Side-chain replacements in a nanobody against a CRM domain-containing protein

Target, a CRM domain-containing protein from Candidatus Pacearchaeota (possibly one domain of it): MSDKGLVVFQLGKNGLNEKFLEMLAFSFNTREMVKISVLKSCCRNKEELEKMKEKIKNYLQQKLKKEIVIRVVGFTIAIRKHRRSIKS

Starting nanobody, the binder: QVQLQESGGGLVQAGGSLRLSCAASGRTSSIDFVAWFRQTPGKEREFVAAITWDGRHTLYADSVKGRLTISRGNAKNTVSLQMNVLKPDDTAVYYCAANVVVRRIANPYWGQGTQVTVSS

Predicted structure:
């Protein structure tokens, strides 16, 4: 049985592409929180990680219509879907 | 640990219908969801539709809404993609992918693809 809590996606040599983003967004139908482990084969500099973080946040907010809490800790991106919608 | 096999591709005239099937084997109890993607030469794979393994949630790309229906298949461990009112720009290789979660790690598994060709 799948854990109702945390699931970790791995981001490797193919990078942050549409297929990864679509699968990531869809996973929030079964859970509220995921993490992305950014592998050595992807990209390991801080500037690229911050760009990825912003791209993921914008993508998920647009797709899910929810506020997204997202943080980078080392080479892990932690993402939680907020219950509150983006409008007041 | 999960193998996927697409079927149902082929040649069809514009306006016609086609049903694709994705059969999963192996560690199927660990499948979280299945998605269909398509690819034309010179382009990246494009998302088409997705369904959770329990069948409760679906999502469609805007380009296919109203023409394609994703569902769990009648056969065990299958997912179907019903394609109606097909257009020449639906011509592509269609791939199914499974998001498989084992010990909290998500890994994608892909089929080899099935060709869909829509003639005008």

The target's site combines a helical face (E18, K19, E22, M23, F26, S27, N29, T30), a strand (V8, F9, Q10) and loop residues (K4, L6, V7, R31). The binder's CDR1, CDR2 and framework meet the helical face, while CDR3 runs along the strand. Residues are numbered sequentially along each chain, not by an antibody scheme. All structures and binding effects here come from computation, not experiment. Each design is built on the current lead, initially the starting nanobody, and compared with it.

1. What does A106G do in the binder's CDR3, where alanine rests against target F9 and forms a backbone hydrogen bond with target V8? Result: The modelled interface deteriorates. Glycine keeps the hydrogen bond but loses F9. The methyl group probably supplies useful packing, and glycine may also loosen the loop.

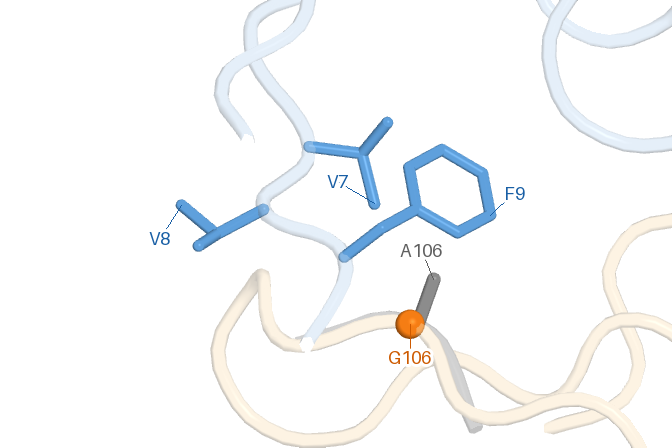
A106G beside target V7, V8 and F9, with the old side chain in gray, the new in orange and target residues in blue. The close-ups each come from a single predicted structure, whose polar contacts are dashed; the description keeps to bonds found in a majority of the models.

2. How do D32E and L59I fare together? In CDR1, D32 hydrogen-bonds to target T30 and forms a salt bridge with target R31; in CDR2, L59 lies against target F26. Result: The design ranks worse. E32 keeps both interactions, I59 touches F26 and N29, and nearby packing shifts, with binder T52 losing F26. These contacts do not clearly explain the decline, and neither replacement can be blamed alone.

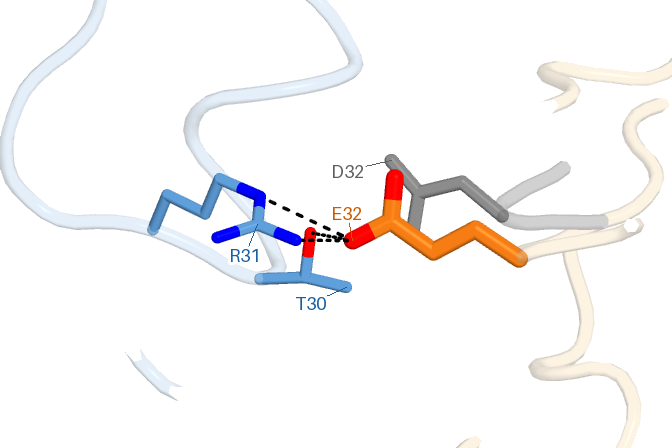
D32E with target T30 and R31.

3. What follows from R104G in CDR3, where arginine leans on target L6 and its backbone hydrogen-bonds to target V8? Result: The replacement is predicted to be damaging. The backbone bond survives, but the L6 contact goes. As at position 106, glycine may cost both side-chain packing and the stiffness that helps strands pair.

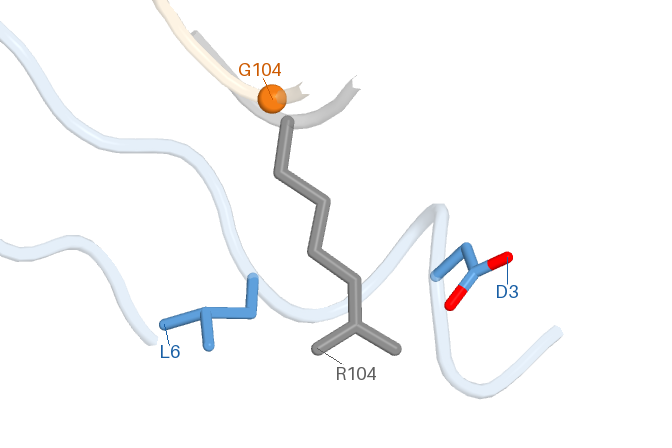
R104G with target D3 and L6.

4. What is the effect of H57N in CDR2, where histidine touches target N29? Result: This design is inferior by the score. Asparagine finds no lasting partner on the target, suggesting that the smaller side chain cannot fill the ring's place beside N29.

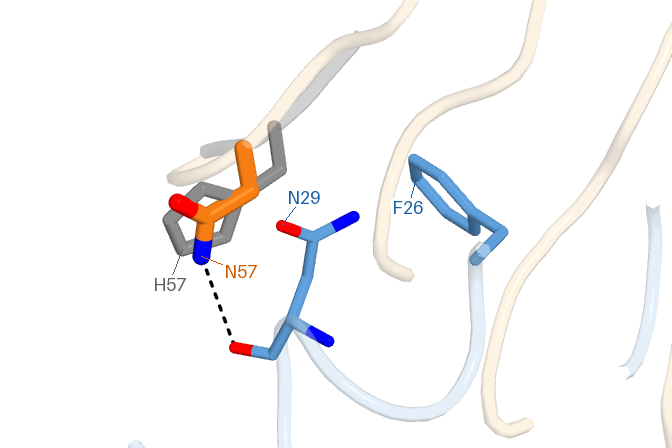
H57N with target F26 and N29.

5. How does N107D affect CDR3, where asparagine only grazes target Q10? Result: The nanobody is expected to be a weaker binder. Aspartate makes no stable contact, while binder F37 loses target K19 and binder N99 loses target F9. A charge without a partner may unsettle the loop. The starting sequence remains the current lead.

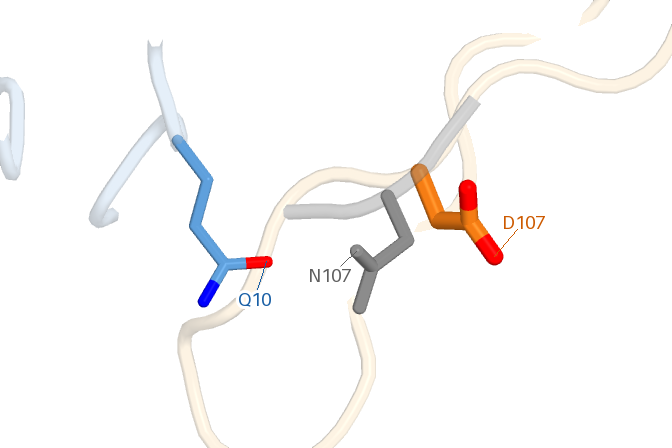
N107D with target Q10.

6. What happens with A50Y and T58A in CDR2, where A50 touches target F26 and T58 just brushes it? Result: The modelled interface improves, and both replacements enter the current lead. Y50 reaches F26 and N29, while A58 has no steady contact. Binder F37 and F47 also close on F26, with F37 trading target K19 for E22. An aromatic cluster around F26 is a plausible reason, though this design cannot separate the two replacements.

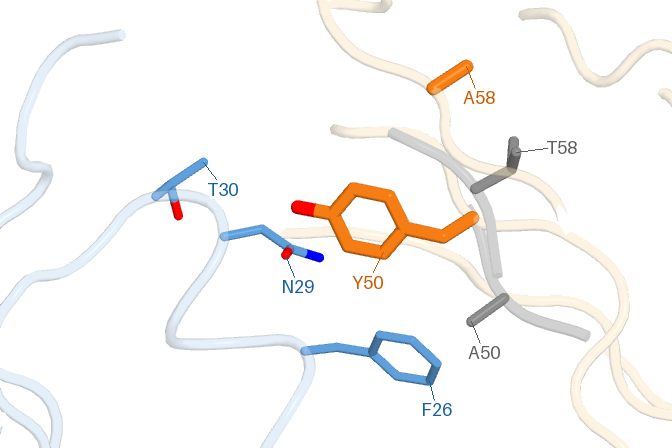
A50Y and T58A with target F26, N29 and T30.

7. What does P108L bring to CDR3, where proline sits against target M23? Result: The design ranks worse. Leucine touches both M23 and target F20, but binder F37 loses target F26. The larger side chain may shift the binder enough to disturb the aromatic cluster, outweighing the added hydrophobic contact.

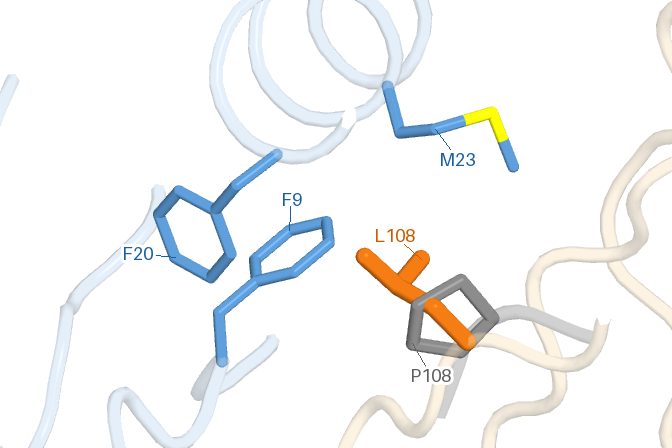
P108L with target F9, F20 and M23.

8. How do Y50G and H57M compare with the current lead, in which Y50 covers target F26 and N29 and H57 now touches target M1? Result: The pair is predicted to be damaging. M57 reaches N29, but G50 scarcely meets F26, and binder F37 loses it. Removing the tyrosine ring probably opens a gap, although methionine may share the blame.

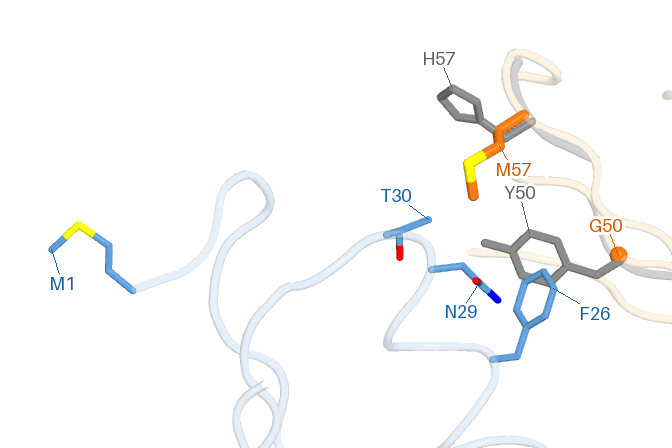
Y50G and H57M with target M1, F26, N29 and T30.

9. What comes of T52V in CDR2, where threonine now only skims target T30? Result: The replacement is predicted to be tolerated, ranking about level, and is not carried forward. Valine settles against T30. It has a methyl in place of threonine's hydroxyl on a similar shape, and neither group seems decisive here.

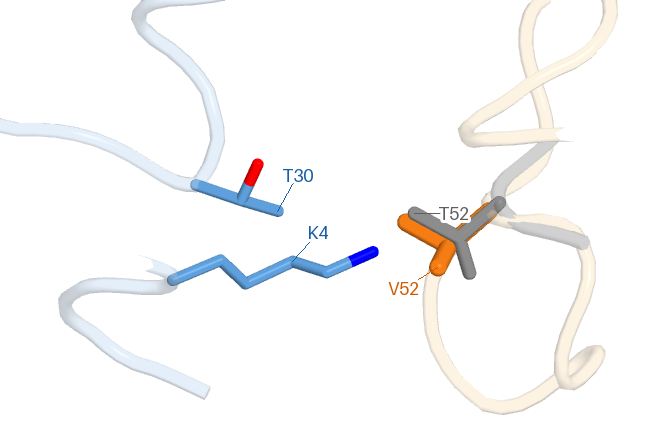
T52V with target K4 and T30.

10. How does the interface respond to N99R in CDR3, where asparagine now lies against target M23? Result: The design ranks far worse. No reliable binding pose emerges, so new contacts cannot be assigned. A long, charged side chain probably fits poorly beside the nonpolar M23.

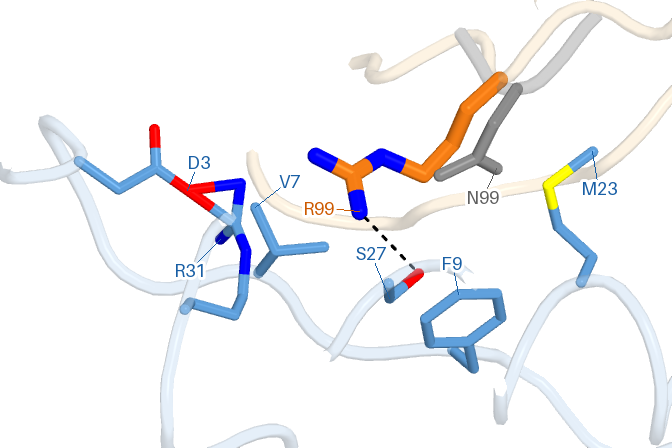
N99R with target D3, V7, F9, M23, S27 and R31.

11. What does D32L change in CDR1, where aspartate now forms salt bridges with target K4 and R31? Result: The nanobody is expected to be a much weaker binder, and its placement on the target becomes uncertain. Leucine cannot pair with either positive charge, which suggests that the acidic group helps anchor the binder.

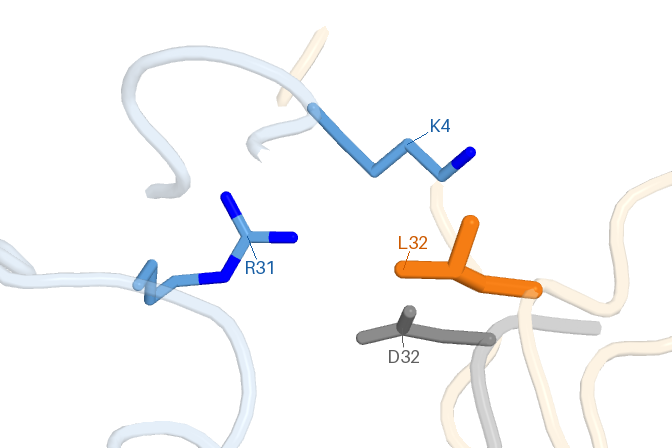
D32L with target K4 and R31.

12. What happens when Y50A is combined with V102E? Y50 contacts target F26 and N29, while V102 in CDR3 has no steady partner. Result: The modelled interface deteriorates. A50 keeps F26 but not N29, and E102 finds no partner either. Binder F37 and F47 lose F26, and binder D32 loses target K4. This fits a role for tyrosine in organizing the cluster, though an effect of E102 is not excluded.

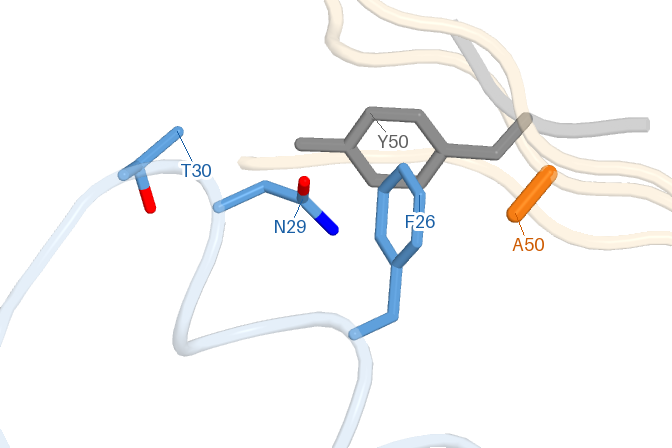
Y50A with target F26, N29 and T30.

13. What does H57N do in the current lead, where histidine touches target M1 rather than N29? Result: The ranking is essentially unchanged, and histidine is kept. Asparagine again makes no lasting contact. This replacement ranks worse in design 4, so its effect depends on context, perhaps because Y50 now covers N29.

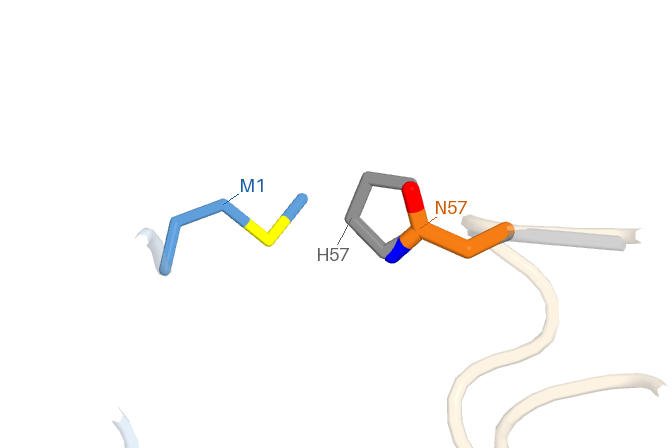
H57N with target M1.

14. How do Y50A and P108F fare together, given that Y50 meets target F26 and N29 and P108 meets target M23? Result: The design is far inferior by the score. A50 retains only F26, while F108 touches M23 and target F9. Binder F37 loses target E22 and F26, and binder D32 loses its salt bridge to target K4. The drop exceeds that in design 12, hinting that bulk at 108 adds to the cost of losing tyrosine, but neither replacement is isolated.

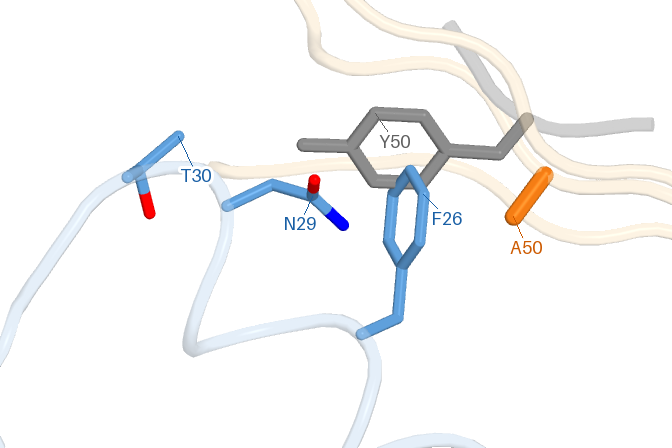
Y50A with target F26, N29 and T30.

15. What is the effect of P108N, at the CDR3 proline that rests on target M23? Result: The replacement is predicted to be advantageous and joins the current lead. Asparagine keeps M23 and binder F37 gains it, although binder I105 loses target V8. Set beside leucine and phenylalanine, this suggests that a compact, polar residue lets the loop settle without displacing its neighbors.

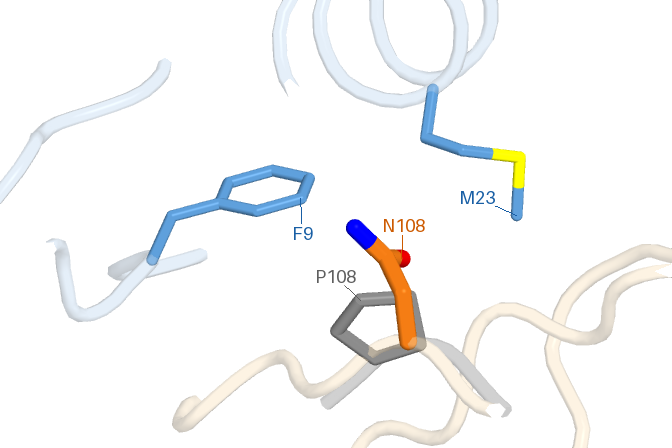
P108N with target F9 and M23.

16. What does A35V do in CDR1, where alanine makes only glancing contact with target F26? Result: The design ranks better and becomes the current lead. Valine presses against both M23 and F26 on the target. Its extra methyl groups probably fill space between these hydrophobic side chains that alanine leaves open.

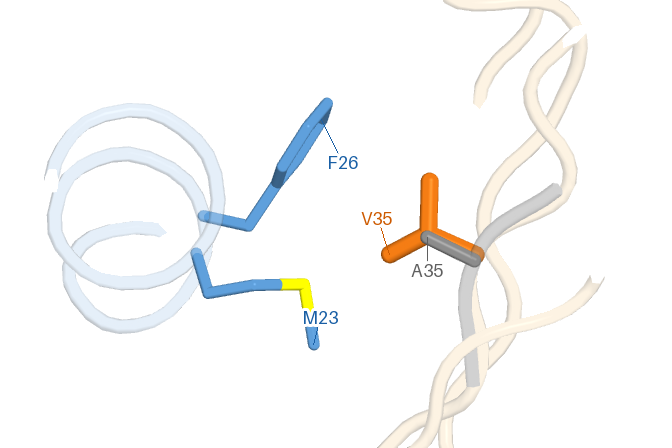
A35V with target M23 and F26.

The best design overall carries A35V, A50Y, T58A and P108N. It ranks far better than the start, and its interface is predicted with confidence.

Final sequence: QVQLQESGGGLVQAGGSLRLSCAASGRTSSIDFVVWFRQTPGKEREFVAYITWDGRHALYADSVKGRLTISRGNAKNTVSLQMNVLKPDDTAVYYCAANVVVRRIANNYWGQGTQVTVSS

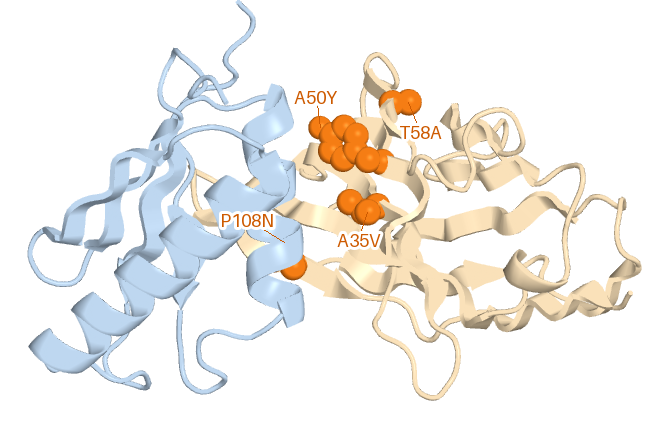
The final complex, with the target in pale blue, the binder in pale orange and side chains that differ from the start as orange spheres.

The predictions favor a binder that closely surrounds target M23 and F26. Aromatic side chains at binder positions 33, 37 and 47 line this patch, with a small branched hydrophobe at 35 and tyrosine at 50, which also reaches target N29. Tyrosine is supported only by paired replacements, and no separate benefit is shown for A58.

They also favor aspartate at binder position 32, facing target K4 and R31, and a CDR3 in which R104 and A106 hold target V8 through backbone hydrogen bonds while A106 touches F9. Beside M23, compact asparagines suit binder positions 99 and 108. There is more latitude at 52 and, in the design carrying Y50, at 57.

The models argue against glycine at 104 or 106, leucine at 32, arginine at 99, aspartate at 107 and large hydrophobes at 108. An added contact appears to help only when the surrounding packing, especially around target F26, stays intact.